# Fitting a nanobody to a bacterial DUF2795 protein

The target is a bacterial DUF2795 domain-containing protein, and the sequence used here may be just one domain of it. The binding site is mostly helical, covering residues from Glu23 to Gln32 and from Asp36 to Gln43, with nearby loops contributing Gly15, Asp17 and Asp47.

Target sequence: MATVNPIQVQKFLSGMDYPASKEEIVTHAQSQGADDKVMQTLQQLPDESFQTPADVSQAIGRIE

The binder is a 124-residue nanobody, which meets the site with its three variable loops (CDR1, CDR2 and CDR3) and part of its framework.

Starting design: QVQLQESGGGLVQTGGSLRLSCKASGRTSSIQAMAWSRQAPGKQREFVASINRGNGSTYYSGSVKGRFTVSRDNAKETVYLQMNDLKPEDSAVYYCAATAEVPDYGGPRFRHYWGRGTQVTVSS

This is the structural model for those sequences.
Amino acid sequence: MATVNPIQVQKFLSGMDYPASKEEIVTHAQSQGADDKVMQTLQQLPDESFQTPADVSQAIGRIE
Amino acid sequence: QVQLQESGGGLVQTGGSLRLSCKASGRTSSIQAMAWSRQAPGKQREFVASINRGNGSTYYSGSVKGRFTVSRDNAKETVYLQMNDLKPEDSAVYYCAATAEVPDYGGPRFRHYWGRGTQVTVSS
Repeated sequence: MATVNPIQVQKFLSGMDYPASKEEIVTHAQSQGADDKVMQTLQQLPDESFQTPADVSQAIGRIE
Repeated sequence: QVQLQESGGGLVQTGGSLRLSCKASGRTSSIQAMAWSRQAPGKQREFVASINRGNGSTYYSGSVKGRFTVSRDNAKETVYLQMNDLKPEDSAVYYCAATAEVPDYGGPRFRHYWGRGTQVTVSS
């Protein structure tokens, strides 16, 4: 299983308005063509509102 | 602007099936993806399934994979959620969501829209 890179994940979150909920992040990534591994990683985010792209990247880093 | 209207919820027995529909209206050509989420009493809203408008790719939460199928009819601007082998823990309000592109001077921006939800109740 390839390691999910927070920088690569962020390309699928381009154009997103913050603050954003986990569900909005997941749906947005789907709209940008994210593969199953990226989608699975985003599903593991805590159920909270993320204030900045950096906050999402930090949370992703704690998963991997 | 995008408006979403869910339908098809109701009461069903364990092991039964329901099909939910979500009709989009307004600037539907801007929609890039649609999704289903659900919220059970006393729990946070959770992701259920999504479908990409362009390529039709789908993604499912682990709790519904193999039992639920999301599909889209682009001509009708409608997304469906076929729910089979329903269990009491599937009882929730099911919400439709959409991600739509909004043109902007600094590049594309996206907005997220939510429907009002439809109740699904699975009795034992």

Residues are numbered sequentially along each chain, not by an antibody scheme. All structures and effects come from computational prediction rather than measurement. Every mutation is in the binder, and each variant is built on and compared with the template, the best design so far.

## CDR2 and CDR3 around the central helix

What does Ser57→Thr do in CDR2?

Prediction: The mutation is expected to leave affinity about the same, so the template stays. Serine hydrogen-bonds to target Gln30 through both backbone and side chain. Threonine keeps only the backbone bond, suggesting that the side-chain bond is dispensable.

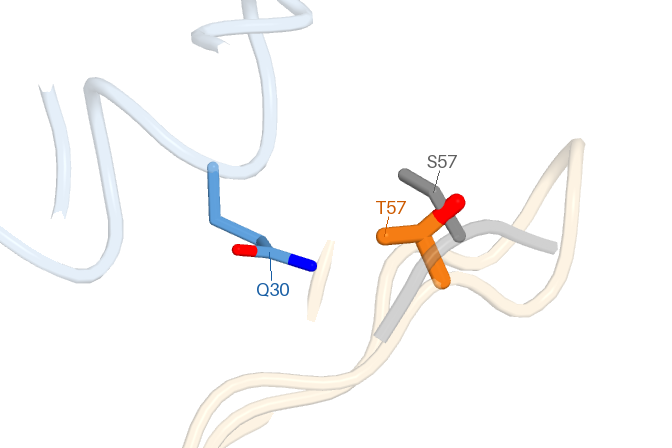
Ser57→Thr beside target Gln30, with the old side chain in gray, the new one in orange and target residues in blue. Each close-up shows one of several predicted models, with close polar atoms joined by dashes; a bond that most other predictions lack is treated as absent in the text.

How about Asn52→Ser in CDR2 together with Arg111→His in CDR3?

Prediction: The pair is predicted to be harmless, but earns no place in the template. Asn52's hydrogen bond to the backbone of target Gln30 gives way to simple packing, and several neighboring contacts with Gln30 fade. Position 111 only grazes target Asp17 either way.

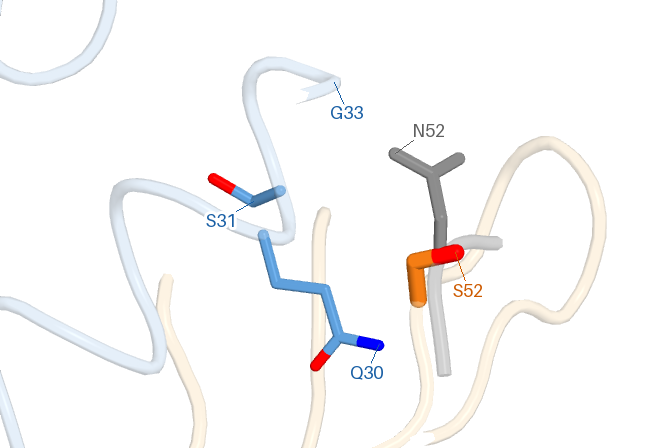
Asn52→Ser with target Gln30, Ser31 and Gly33.

What follows from Pro108→Ser in CDR3?

Prediction: The predicted effect is neutral, and proline stays. Both residues just brush target Gly15. Binder Arg109 loses its salt bridge to target Asp17, so that exposed charge pair seems to contribute little.

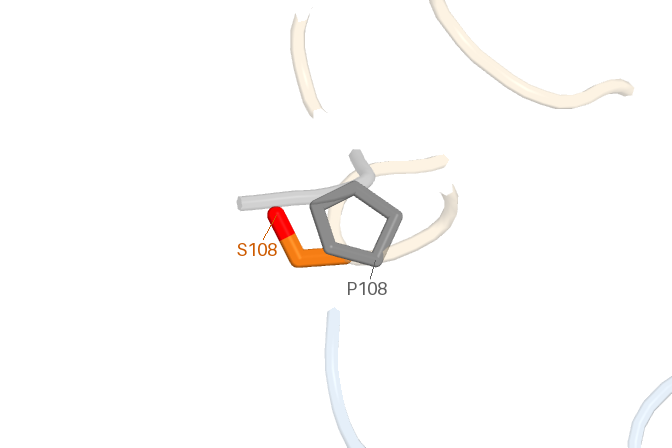
Pro108→Ser, with no target residue close enough to be drawn.

Does Ile51→Leu in CDR2 make a difference?

Prediction: Affinity is expected to hold steady, and the template is unchanged. Neither isomer does more than skim target Gln30. Binder Ala33 loses its packing on Gln30 and Tyr59 its packing on target Asp36, at no evident cost.

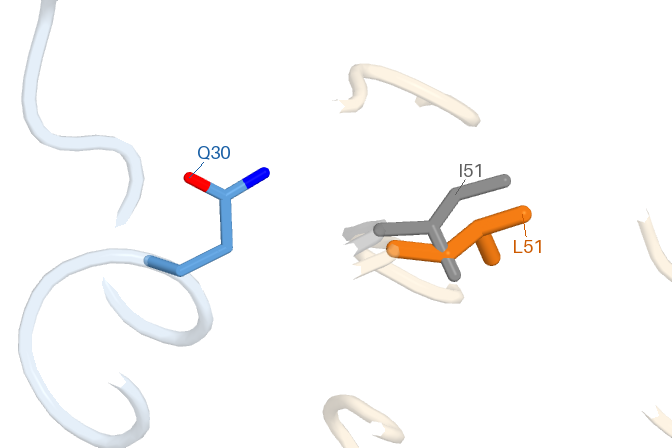
Ile51→Leu near target Gln30.

What happens when CDR3 takes both Arg109→Lys and Phe110→Tyr?

Prediction: Together they are predicted to be harmless, and neither is kept. Lysine gives up the salt bridge to target Asp17. Tyrosine still packs on target Gly15 and His28 and hydrogen-bonds to target Gln32, but loses the backbone bond to Gly15. Gains and losses may cancel.

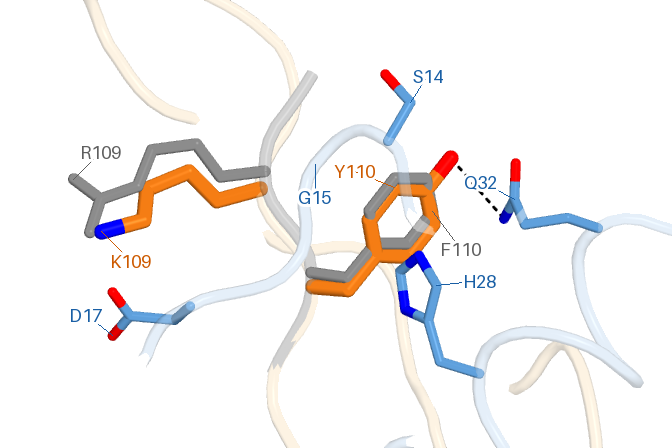
Arg109→Lys and Phe110→Tyr with target Gly15, Asp17, His28 and Gln32.

## CDR2 and the Met39 helix

What comes of Tyr59→Ile, at the end of CDR2?

Prediction: No real change in affinity is expected, so the template stands. Tyrosine lies across target Asp36, Met39, Gln40 and Gln43 and hydrogen-bonds to the Gln40 backbone. The shorter isoleucine packs on Gln30 and Met39 instead, apparently an even trade.

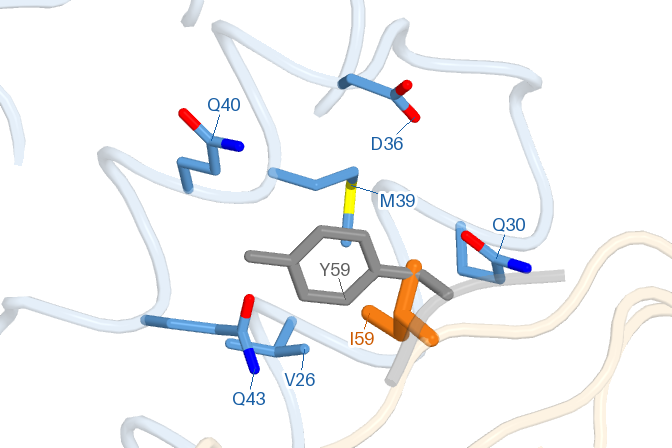
Tyr59→Ile with target Gln30, Asp36, Met39, Gln40 and Gln43.

And Tyr59→Phe?

Prediction: This mutation is expected to enhance affinity, and the variant becomes the template. The ring still covers target Met39, Gln40 and Gln43, while the Asp36 contact and the hydrogen bond disappear. Framework Glu46 gains a backbone bond to target Glu23. Perhaps the ring supplies the useful packing, and the hydroxyl's bond does not repay the cost of shedding water.

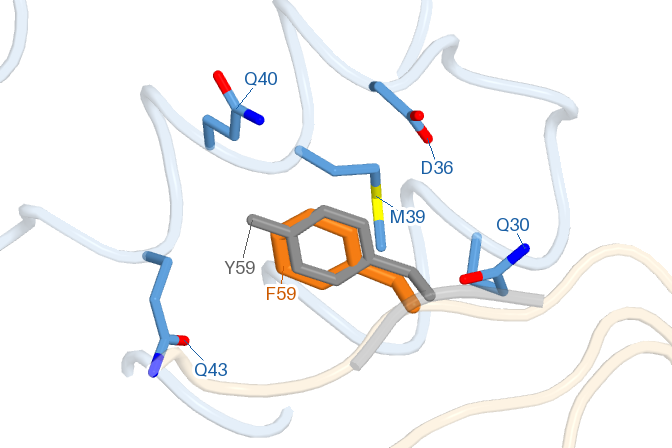
Tyr59→Phe with target Asp36, Met39, Gln40 and Gln43.

How does Ser57→Ala fare in CDR2?

Prediction: Its predicted effect is negligible, and serine remains. In this template, position 57 bonds to target Gln30 only through its backbone, which alanine does equally well.

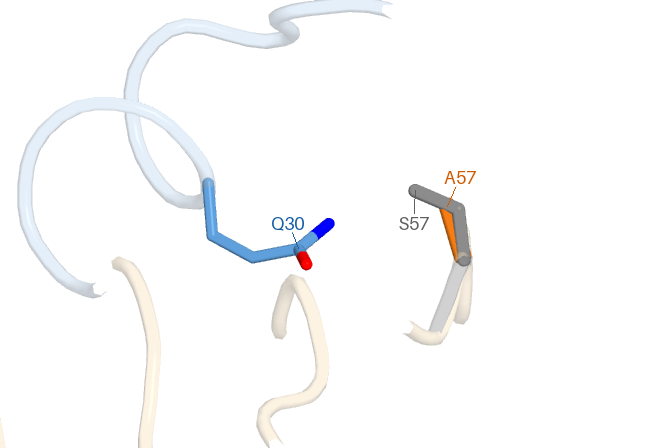
Ser57→Ala beside target Gln30.

## CDR1 and CDR3 along the central helix

What does Gln32→Trp do in the binder's CDR1?

Prediction: It is predicted to be helpful, and joins the template. The binder's glutamine hardly reaches target Ser31, whereas tryptophan packs on Ser31 and the target's own Gln32. The broad indole ring plausibly covers a helix end that was left open.

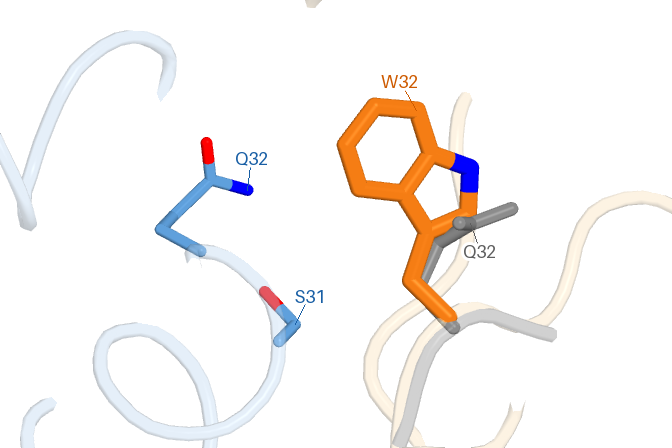
Binder Gln32→Trp with target Ser31 and Gln32.

What about His112→Thr in CDR3?

Prediction: The predicted effect is positive, so threonine is carried forward. Histidine packs on target Glu24 and His28 and hydrogen-bonds to the Glu24 backbone; threonine keeps only the Glu24 packing. However, binder Pro108 now packs on target Asp17, and Arg109 gains a backbone bond to target Gly15. A smaller residue may let the loop settle closer.

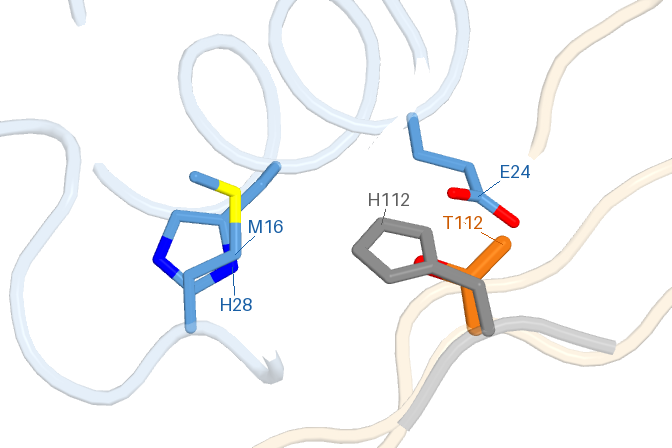
His112→Thr with target Met16, Glu24 and His28.

## Side-chain size in CDR2 and CDR1

What is the effect of Phe59→Leu in CDR2?

Prediction: Leucine is expected to reduce affinity, and phenylalanine stays. Packing on target Met39 and Gln43 survives, but Gln40 is left uncovered, and a new backbone bond from binder Tyr60 to Gln43 does not compensate. A flat ring seems to span this helix better than a branched chain.

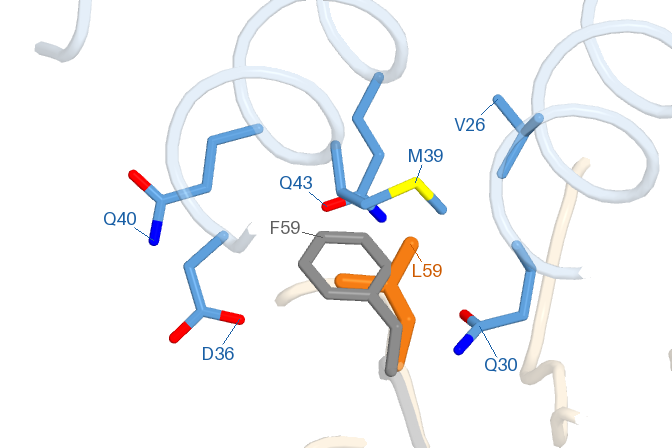
Phe59→Leu with target Met39, Gln40 and Gln43.

How does CDR2 respond to Asn52→Phe?

Prediction: The mutation is predicted to be very harmful and is dropped. Asparagine packs on target Gln30 and hydrogen-bonds to its backbone; with phenylalanine, no reliable bound arrangement emerges. Since the earlier serine variant loses that bond without penalty, bulk is the likelier problem.

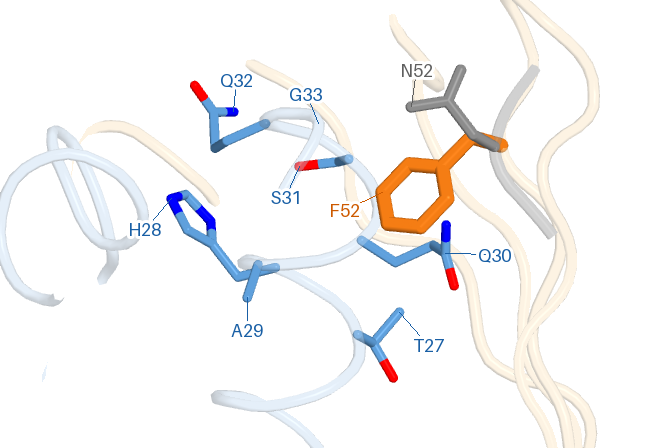
Asn52→Phe laid onto the template's pose, with target residues Thr27 through Gly33.

What does Ser57→Leu bring to the same loop?

Prediction: The predicted effect is negative, so serine is retained. The backbone bond to target Gln30 persists, and the contacts do not explain the decline. Given the results with alanine and threonine, leucine may simply be too large.

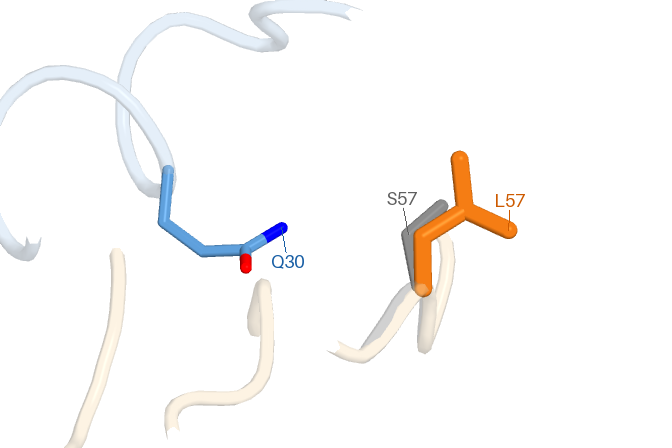
Ser57→Leu beside target Gln30.

And Ser50→Gly, at the base of CDR2?

Prediction: Affinity is expected to fall, and the template is kept. Serine packs on and hydrogen-bonds to target Gln30, which glycine scarcely contacts. Binder Ala33 and Ala35 also lose their packing on target Gln30 and Thr27. Framework Ser37 and Arg45 gain polar contacts with target Glu23, but these apparently cannot offset a looser center.

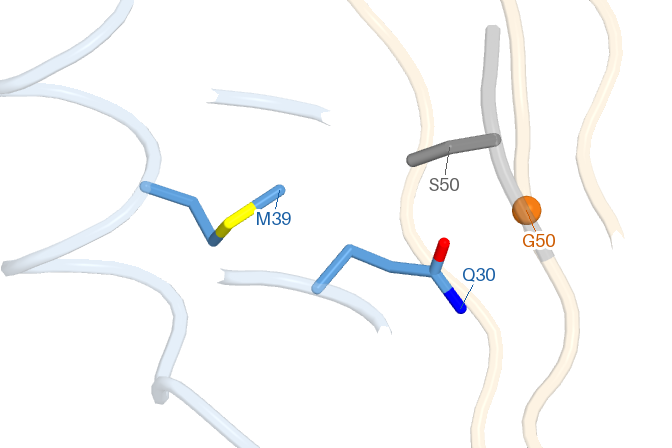
Ser50→Gly with target Gln30 and Met39.

What happens with Ser57→Lys?

Prediction: Lysine is expected to reduce affinity sharply and is discarded. Where serine makes its backbone bond to target Gln30, this variant has no dependable docked structure to inspect. Target Asp35 and Asp36 lie nearby, but any charge attraction seems outweighed by the difficulty of fitting a long side chain.

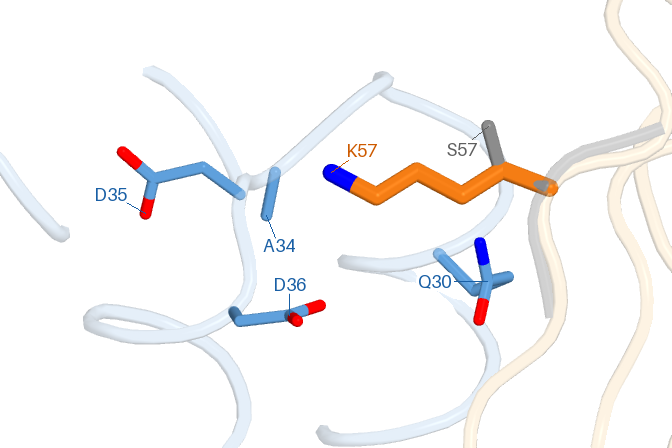
Ser57→Lys laid onto the template's pose, with target Gln30, Ala34, Asp35 and Asp36.

How does Trp32→Lys play out in CDR1?

Prediction: It is predicted to be harmful, so tryptophan stays. Both residues pack on target Ser31, but with lysine, binder Phe59 loses target Gln43, Pro108 loses Asp17, and Arg109 loses its backbone bond to Gly15. The rigid ring may steady the whole pose in a way that flexible lysine and glutamine cannot.

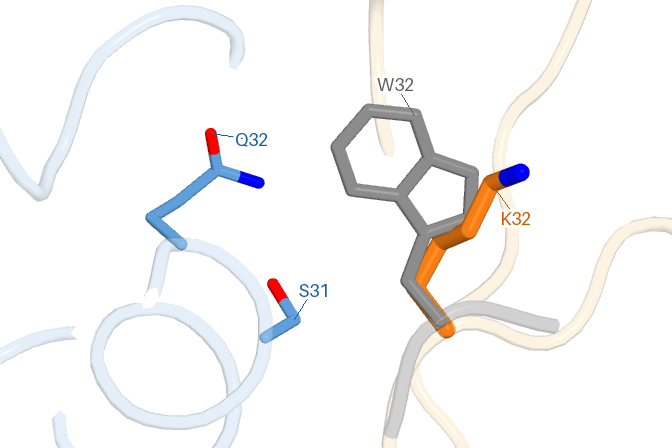
Binder Trp32→Lys with target Ser31 and Gln32.

## The loop bases over Thr27

What results from Arg53→Thr in CDR2 plus Thr99→Val in CDR3?

Prediction: The pair is expected to enhance affinity, and both enter the template. Position 53 has no lasting target contact before or after. At 99, swapping a hydroxyl for a methyl extends packing from target Ser31 to Thr27 as well. That offers a plausible explanation, though neither mutation is tested alone.

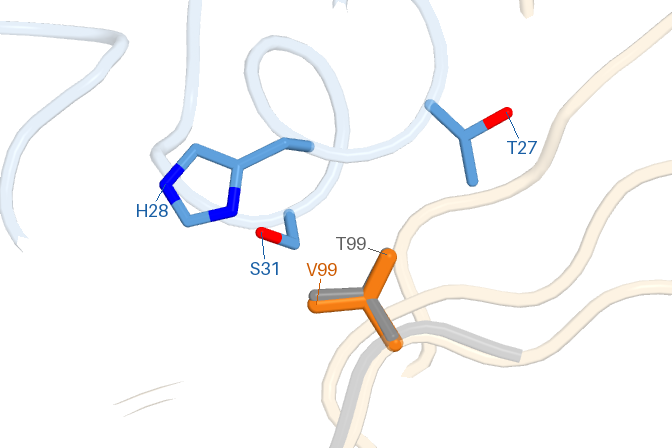
Thr99→Val with target Thr27, His28 and Ser31.

What about Val99→Gln in CDR3?

Prediction: The predicted effect is negative, and valine remains. Glutamine keeps target Ser31 and adds packing and a hydrogen bond with His28, but abandons Thr27. Compact nonpolar contact seems worth more here than a longer polar reach.

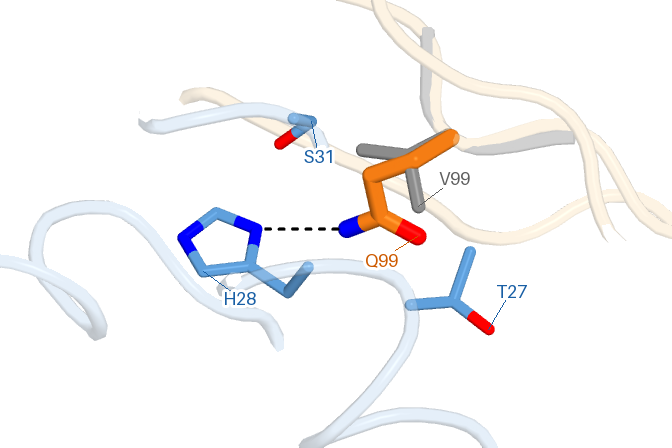
Val99→Gln with target Thr27, His28 and Ser31.

What does Ser50→Asn do in CDR2?

Prediction: It is predicted to be harmless without helping, so serine stays. Asparagine keeps the packing and hydrogen bond with target Gln30 and adds both with Thr27, while binder Ala33 loses Gln30. Alongside the glycine result, this suggests that engaging Gln30 matters and further bonds add little.

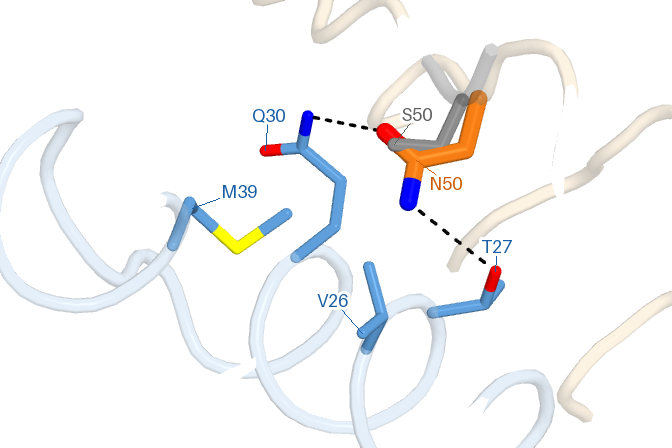
Ser50→Asn with target Val26, Thr27, Gln30 and Met39.

## What this target wants

The best design carries Gln32→Trp, Arg53→Thr, Tyr59→Phe, Thr99→Val and His112→Thr. Its modelled interface is confident, and it is predicted to bind far better than the starting design.

Final design: QVQLQESGGGLVQTGGSLRLSCKASGRTSSIWAMAWSRQAPGKQREFVASINTGNGSTFYSGSVKGRFTVSRDNAKETVYLQMNDLKPEDSAVYYCAAVAEVPDYGGPRFRTYWGRGTQVTVSS

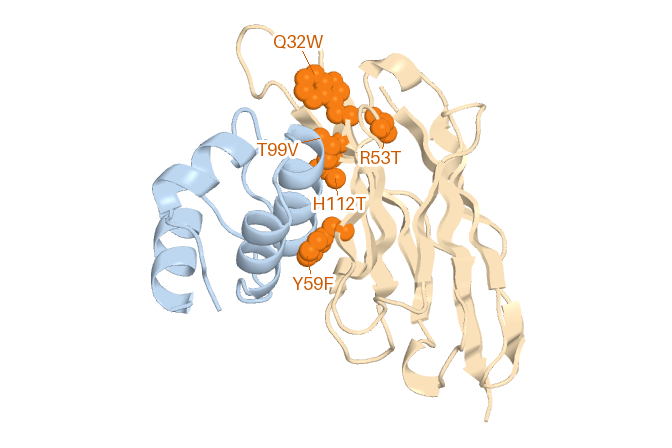
The final complex, with the target in pale blue, the binder in pale orange and the side chains that differ from the start as orange spheres.

The predictions favor small residues around target Gln30, the hub of the interface: serine or asparagine at binder position 50, asparagine or perhaps serine at 52, and serine, alanine or threonine at 57, where the backbone does the bonding.

Around that hub, they favor close packing: phenylalanine at 59 across target Met39, Gln40 and Gln43, tryptophan at 32 over target Ser31, and valine at 99 (introduced together with Thr53) on target Thr27 and Ser31. Threonine at 112 accompanies a CDR3 whose Arg109 and Phe110 backbones both bond to target Gly15. The framework also contacts target Glu23, Glu24, Val26, Gln43 and Asp47, though no variant mutates it.

The predictions argue most strongly against phenylalanine at 52 and lysine at 57, and also against leucine at 57 or 59, glycine at 50, lysine at 32 and glutamine at 99. Overall, they reward side chains of the right size and shape more consistently than extra side-chain hydrogen bonds or salt bridges.